# Shaping a minibinder against a Campylobacter YopX family protein

The target is a YopX family protein from Campylobacter, or possibly one domain of it. Its binding site combines exposed hydrophobic side chains with acidic ones, spread over loops, strands and a helix.

Target sequence: MKLKDFDFRIWTGNKFTKQNDFKGYANGLDEYVCEIELWTGYFDKNGNKIYENDILKNVFLDEIYYITRNDTYKLVEIIIYDKDCSNNLYREKESAGIRLLEIFGSNKNMSVIGNIHENADLLGE

Starting minibinder, 65 residues: PSPARRAELEAELVELVAQYSEEKREFRNELAAGEGDEDDITANFEEIRATYYRQRSEILKALAQ

Predicted structure:
Amino acid sequence: MKLKDFDFRIWTGNKFTKQNDFKGYANGLDEYVCEIELWTGYFDKNGNKIYENDILKNVFLDEIYYITRNDTYKLVEIIIYDKDCSNNLYREKESAGIRLLEIFGSNKNMSVIGNIHENADLLGE
Amino acid sequence: PSPARRAELEAELVELVAQYSEEKREFRNELAAGEGDEDDITANFEEIRATYYRQRSEILKALAQ
């Protein structure tokens, strides 16, 4: 498996950069920690790729998902947020695995609404 | 509504939202288990979802007078 066979995006600490531009960026402007965020293999209902650290809306269940990675097992972990009766978000006790995207048909029922770097406020934080 | 009636409606809403959250968790778990007909499971949940939104709307309307 070669590096070019991976699909990922790079967060530089203040902006996203393209995979093809990574080599040039890594050479000089390291004021910020770079984060490599892998494509999950799934698309949202608008045809957008779903990456690690994306925030999704499930329009069928009216839930918010934060796509992260469990550092212990190196697996995608999906944090589920729901709303209480006052319309405040709260985090569900149990997270889900990557199969949540398949089970609910992310390309039919989910929309990428942001990411944790630029849109953490979507999670009520 | 009167203060007593408002308190009753708010308590009903809290319970309704909590019950629906549990129904969503059970639905997610049932589909993840891979047992049974996914179309039947989803159709049953769609009835639960429709009932939830109808009941929620009725409570919110009553709270608004």
């Amino acid at each position: 498996m070669k590096l070019k066979d991976f699909d990922f995006r790079i967060w530089t600490g203040n902006k996203f950069t393209k995979q093809n531009d990574f080599k040039g960026y890594a050479n000089g402007l390291d004021e910020y920690v770079c984060e490599i965020e892998l494509w999950t293999g799934y698309f949202d209902k608008n045809g957008n790729k779903i990456y690690e650290n994306d925030i999704l809306k499930n329009v069928f269940l009216d839930e918010i998902y934060y796509i992260t990675r469990n550092d212990t097992y190196k697996l995608v972990e999906i944090i589920i947020y729901d709303k209480d009766c006052s319309n405040n978000l709260y985090r569900e006790k149990e997270s889900a695995g990557i199969r949540l995207l398949e089970i609910f048909g992310s390309n039919k029922n989910m929309s990428v609404i942001g990411n944790i770097h630029e849109n953490a406020d979507l999670l009520g934080e | 509504p009167s203060p007593a009636r408002r308190a009753e409606l708010e308590a009903e809403l809290v319970e309704l939202v909590a019950q629906y959250s549990e129904e969503k968790r059970e639905f997610r778990n049932e589909l993840a288990a891979g047992e049974g007909d996914e179309d039947d499971i989803t159709a049953n949940f769609e009835e639960i979802r429709a009932t939830y939104y109808r009941q929620r709307s009725e409570i919110l309307k009553a709270l608004a007078q």

The binder's first helix runs from the target's C85, past the acidic D82, E63 and E92, to the hydrophobic I103 and F104. Its second helix helps cover the target loop bearing F60 and L61.

All structures and effects on binding described here are computed, with none measured in the laboratory. Each trial mutates the template, meaning the best design so far, and is compared with it. Mutated positions always belong to the binder.

## The F60 loop and its acidic neighbors

Trial 1 changes F to V at position 45, where the second helix rests an aromatic ring against the target's F60 and L61. The result is a large predicted loss, and the binder can no longer be placed reliably. Valine is probably too short to cover these two hydrophobic residues.

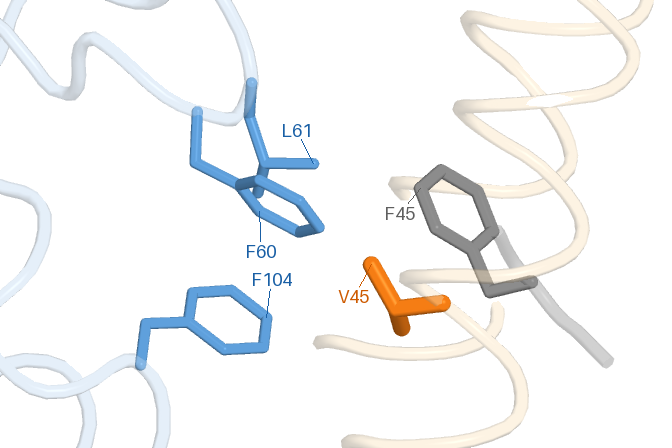
F to V at position 45, with the old side chain in gray, the new one in orange and the target's F60, L61 and F104 in blue. Dashes in these pictures mark polar contacts in a single prediction; the text goes by what most predictions agree on, which may be fewer bonds.

Trial 2 combines R to M at position 25 with F to P at position 45. R25 forms a salt bridge with the target's E92, while F45 covers its F60 and L61. The pair is computed to be strongly unfavorable, with no dependable bound structure. Methionine lacks the charge, and proline removes the ring and may distort the helix, so either could be responsible.

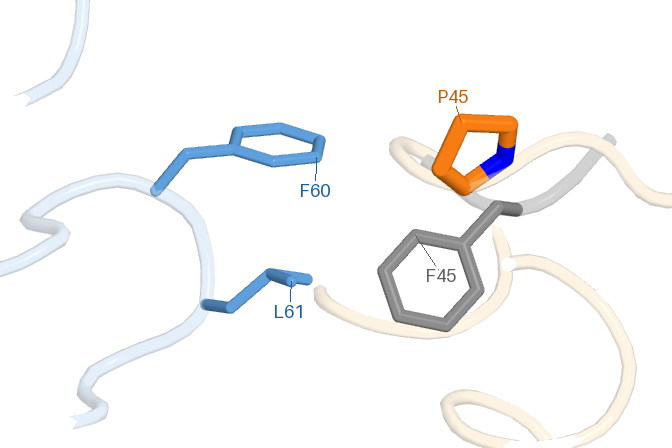
F to P at position 45, overlaid on the template's pose beside the target's F60 and L61.

Trial 3 changes F to E at position 27, a first-helix residue lying against the target's F60, L61 and F104. This is expected to reduce affinity greatly. No convincing complex emerges, plausibly because a charged carboxylate is costly to bury among hydrophobic side chains.

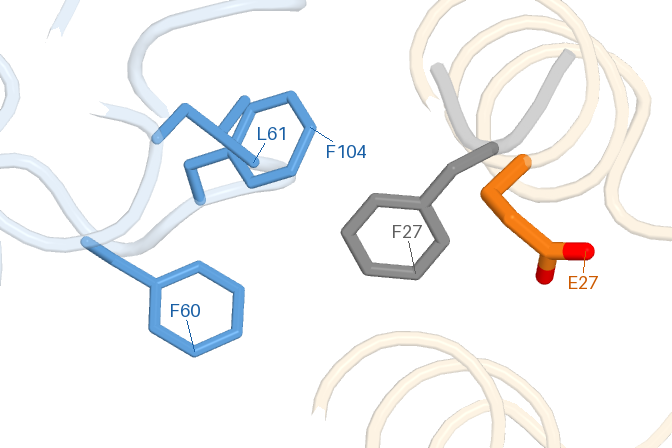
F to E at position 27, overlaid on the template's pose near the target's F60, L61 and F104.

Trial 4 pairs K to R at position 24 with A to S at position 32. K24 forms salt bridges with the target's E63 and D82 and a hydrogen bond to its L61 backbone, while A32 only grazes its R99 and I103. The variant is predicted to bind far more weakly, and its placement is uncertain. Arginine's broad tip may not fit where lysine's compact one does, although the serine could also contribute.

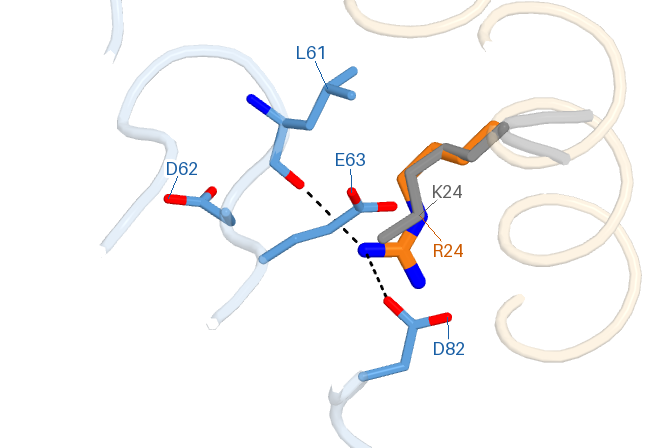
K to R at position 24, with the target's L61, D62, E63 and D82.

## Along the binder's first helix

Trial 5 changes A to W at position 32, where the methyl group scarcely reaches the target's R99 and I103. This brings a predicted gain, and the variant becomes the template. Tryptophan lies against the target's G97, R99, L100 and I103, and the binder's R28 gains a salt bridge to the target's E92. Covering more of the target's helix probably helps in this setting.

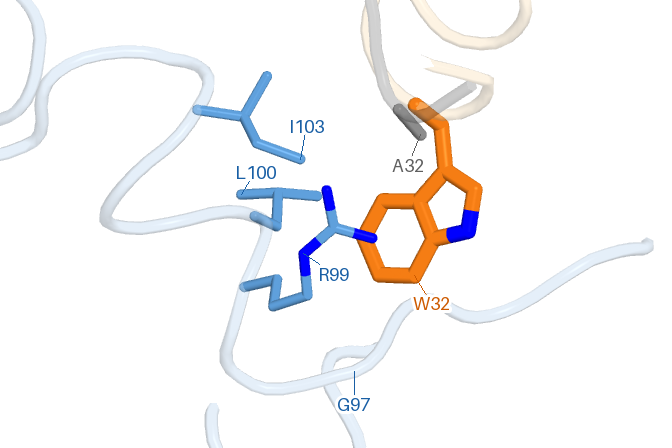
A to W at position 32, with the target's G97, R99, L100 and I103.

Trial 6 makes two mutations, V to L at position 17 and R to K at position 25. V17 sits against the target's D84 and C85, and R25 pairs with its E92. Together they are predicted to be very harmful, leaving no trustworthy binding arrangement. Both preserve chemical class, which suggests that shape or reach matters at one or both positions.

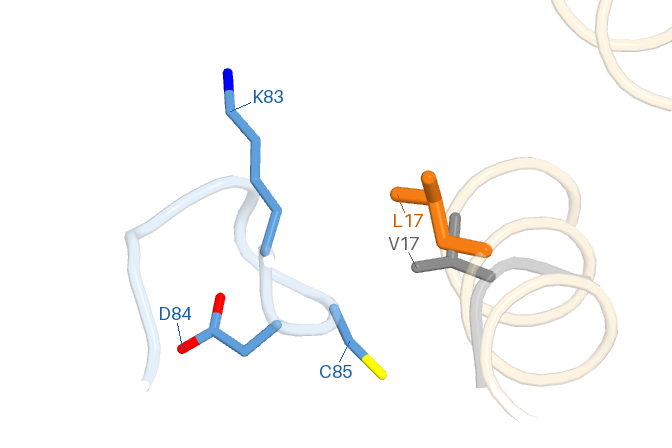
V to L at position 17, with the target's K83, D84 and C85.

Trial 7 changes L to Y at position 13 and F to H at position 27. In this template, L13 brushes the target's C85 and F27 contacts its F60 and L61. A large predicted loss follows. Tyrosine settles against C85, but histidine only skims F60 and L61, and the binder's R28 and W32 lose contact with the target's I80 and G97, respectively. The smaller, more polar ring at 27 is the likelier cause, though it is not tested alone.

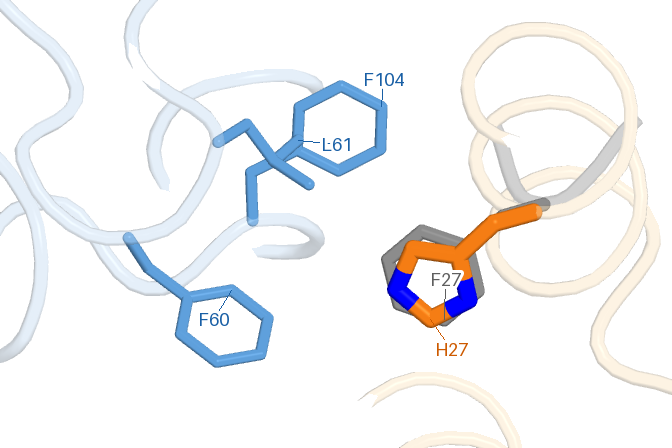
F to H at position 27, with the target's F60, L61 and F104.

Trial 8 introduces K to Y at position 24 and L to F at position 31. K24 bridges the target's E63 and D82, while L31 leans on its I103 and F104. The combination is expected to reduce affinity sharply, and no bound position is well supported. Tyrosine cannot supply the positive charge, and phenylalanine may crowd its neighbors.

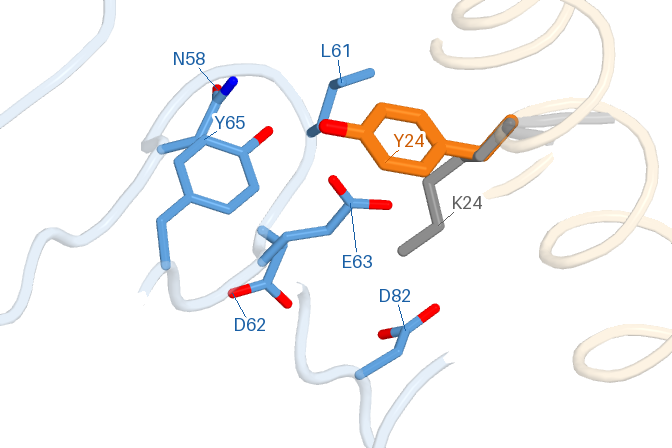
K to Y at position 24, overlaid on the template's pose near the target's L61, D62, E63 and D82.

## Around the hydrophobic patch

Trial 9 changes E to N at position 26 and R to Q at position 49. E26 has no consistent target contact, whereas R49 touches the target's F60 and hydrogen bonds to its backbone. The pair is computed to be favorable, and both mutations enter the template.

Q49 keeps the hydrogen bond without the packing, and N26 still has no partner. The binder's R28 trades its salt bridge with the target's E92 for contact with L100, while the binder's W32 leaves L100 and gains a backbone hydrogen bond to the target's R99. These exchanges do not clearly explain the gain.

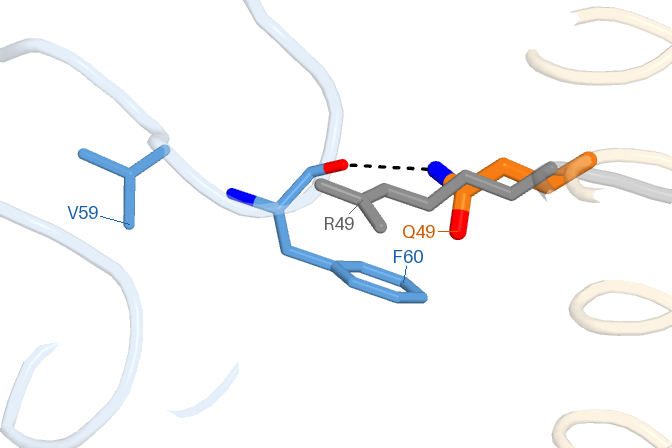
R to Q at position 49, with the target's V59 and F60.

Trial 10 changes Q to F at position 49, replacing the amide that bonds to the target's F60 backbone. The variant is predicted to bind much more weakly and cannot be positioned with confidence. Arginine and glutamine can both donate a side-chain hydrogen bond, so phenylalanine's inability to do so is a likely reason.

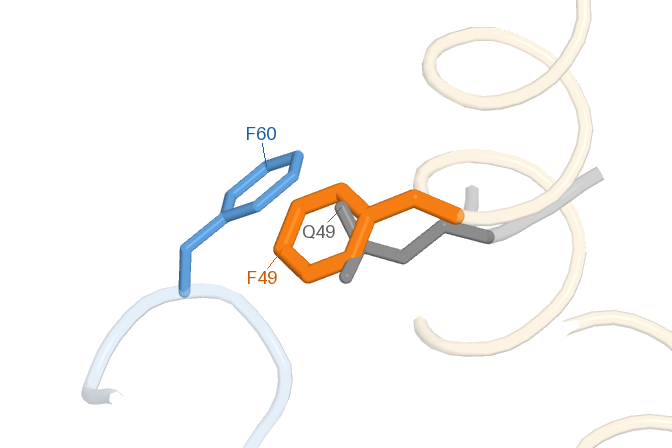
Q to F at position 49, with the target's F60.

Trial 11 combines L to S at position 31 with W to T at position 32. L31 contacts the target's I103 and F104, and W32 its G97, R99 and I103. The outcome is a predicted loss. Serine retains only F104, and threonine hardly reaches R99 and I103. Elsewhere, the binder's R28 picks up the target's L61, while the binder's E46 loses F60. Thinner coverage of the target's helix probably matters, but the two mutations' shares are unresolved.

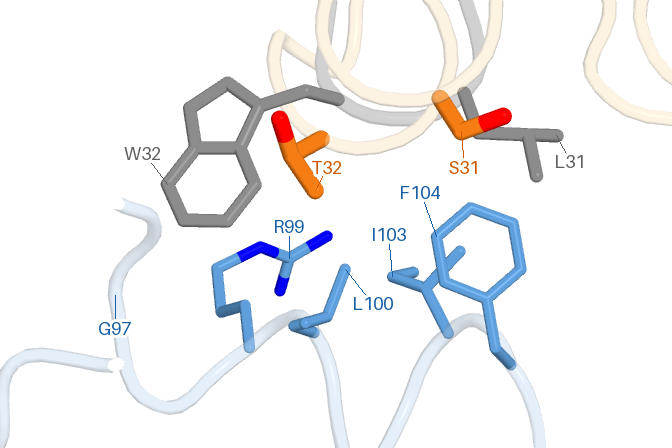
L to S at position 31 and W to T at position 32, with the target's G97, R99, L100, I103 and F104.

## The C85 loop and the opposite edge

Trial 12 changes L to M at position 13, which rests on the target's C85. The mutation is predicted to be harmless but brings no gain, so the template stays. Methionine makes only glancing contact with C85, suggesting that close packing at this position contributes little.

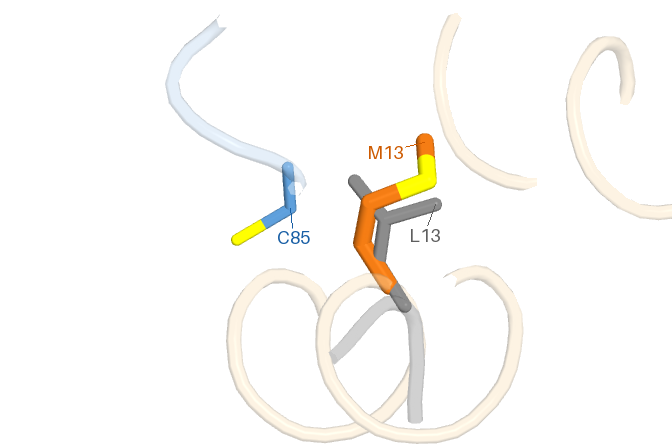
L to M at position 13, with the target's C85.

Trial 13 changes V to A at position 14 and W to A at position 32. V14 touches the target's C85, and W32 covers its G97, R99 and I103. Predicted binding is essentially unchanged, and the template keeps V14 and W32. A14 still reaches C85, while A32 retains only the backbone hydrogen bond to R99. This qualifies trial 5: the large ring may be dispensable once that bond is present, or the mutation at 14 may offset its removal.

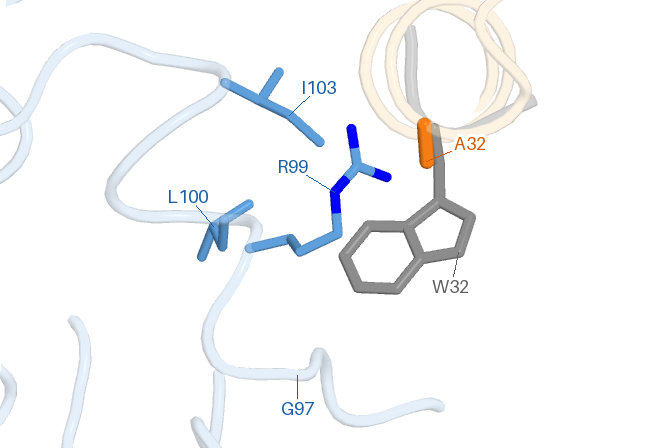
W to A at position 32, with the target's G97, R99, L100 and I103.

Trial 14 changes V to I at position 17, against the target's D84 and C85. This is computed to be unfavorable. Isoleucine keeps both contacts, but the binder's R28 loses the target's L100. The extra carbon may shift the helix, although the local contacts show no clear cause.

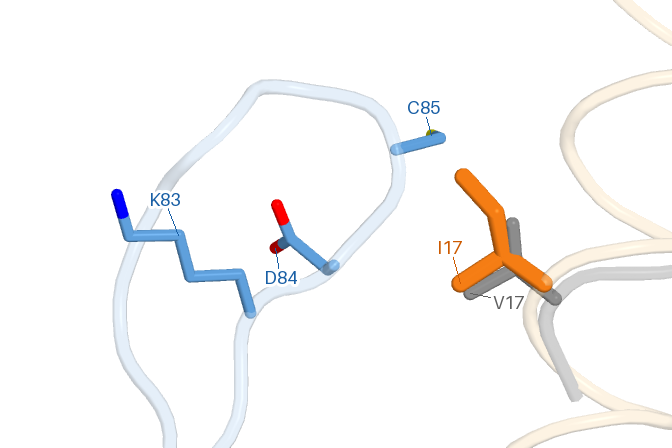
V to I at position 17, with the target's K83, D84 and C85.

## The middle of the first helix

Trial 15 changes F to V at position 27, where the ring meets the target's F60, L61 and F104. The predicted loss is large. Valine manages only a faint contact with L61. Taken with glutamate and histidine, it suggests that this position needs both size and hydrophobicity.

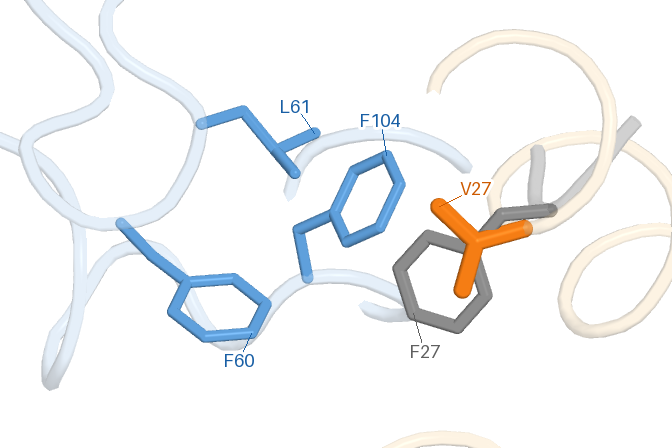
F to V at position 27, with the target's F60, L61 and F104.

Trial 16 changes R to T at position 25, where arginine lies along the target's E92 and forms a salt bridge with it. The mutation is expected to reduce affinity greatly. Threonine scarcely meets E92. The binder's R28 switches from the target's L100 to a salt bridge with E92, and the binder's W32 regains L100 but loses its bond to the target's R99. The substitute bridge apparently cannot replace a long, positive side chain at 25.

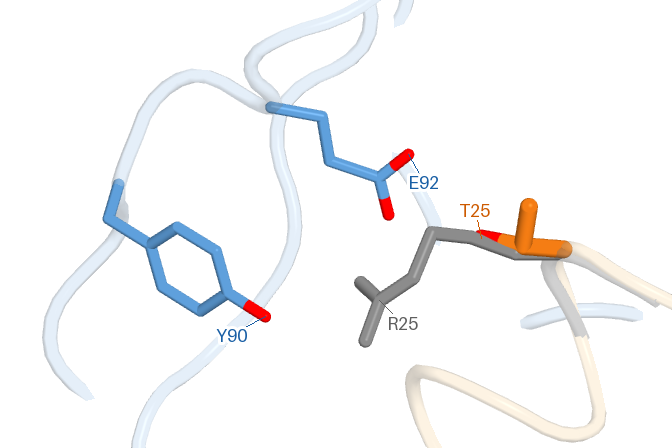
R to T at position 25, with the target's Y90 and E92.

Trial 17 changes R to P at position 25, again replacing the partner of the target's E92. This is predicted to be very harmful, with no reliable complex. Proline removes the charge and, lacking a backbone amide hydrogen, probably disrupts the helix too.

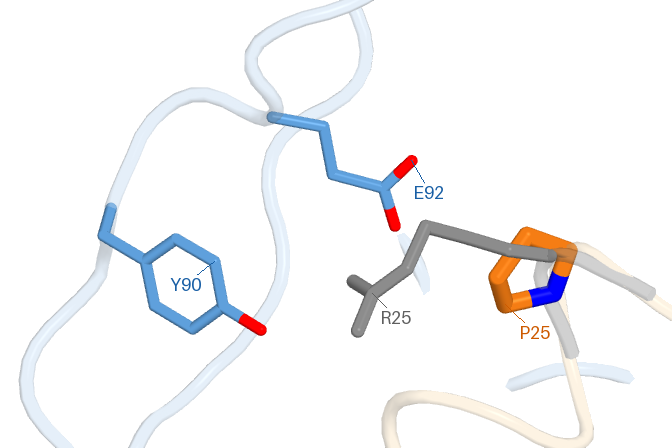
R to P at position 25, with the target's Y90 and E92.

## Across both binder helices

Trial 18 pairs N to H at position 29 with E to M at position 46. N29 has no lasting target contact, and E46 lies against the target's F60. The pair is expected to enhance affinity and is carried into the template. Histidine hydrogen bonds to the target's E94, while methionine offers F60 a nonpolar neighbor in place of a charged one. Either or both could account for the gain.

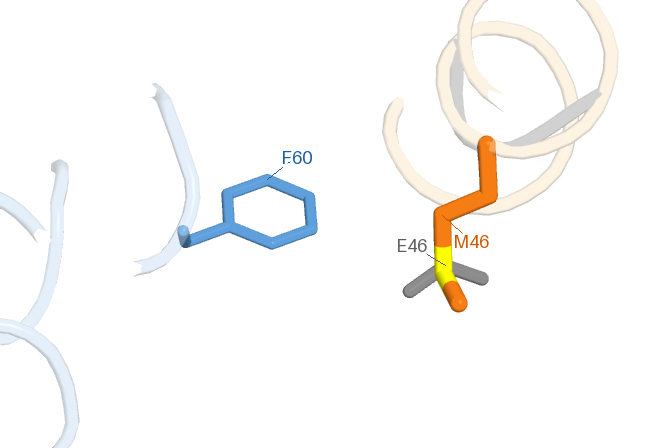
E to M at position 46, with the target's F60.

Trial 19 combines V to I at position 17 with F to V at position 45. V17 contacts the target's D84 and C85, and F45 its F60 and L61. The variant is computed to be strongly unfavorable, with no credible bound arrangement. Each mutation is a predicted loss alone, and the improved template evidently cannot absorb them together.

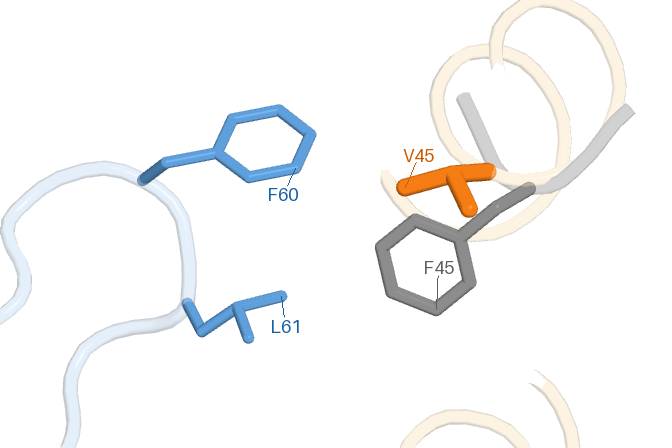
F to V at position 45, overlaid on the template's pose beside the target's F60 and L61.

## The whole interface

The best design is the template from trial 18. It carries E to N at position 26, N to H at position 29, A to W at position 32, E to M at position 46 and R to Q at position 49. It is predicted to bind far more tightly than the starting design, through a confidently modelled interface.

Final sequence: PSPARRAELEAELVELVAQYSEEKRNFRHELWAGEGDEDDITANFMEIQATYYRQRSEILKALAQ

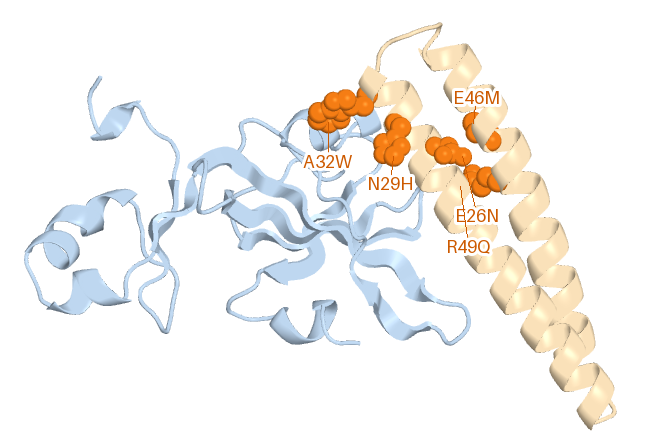
The final complex, with the target in pale blue, the binder in pale orange and side chains that differ from the start as orange spheres.

The predictions favor a binder with large hydrophobic rings at positions 27 and 45, covering the target's F60 and L61, and arginine at 25, reaching its E92. They also support lysine at 24 for the target's E63 and D82, and leucine at 31 for its I103 and F104, though that evidence comes from paired mutations. Position 17 does best with compact valine, and position 49 with a hydrogen bond donor for the target's F60 backbone. The binder's S21 and R28 also make contacts but are never varied.

Around this core, the predictions favor histidine at 29 together with methionine at 46. Tryptophan at 32 helps in one setting yet appears dispensable in another, and positions 13 and 14 allow some variation. The changes to avoid, by these predictions, are small or polar replacements for the central rings, loss of the positive charges facing the target's acids, extra bulk at 17, phenylalanine at 49 and proline within the helices.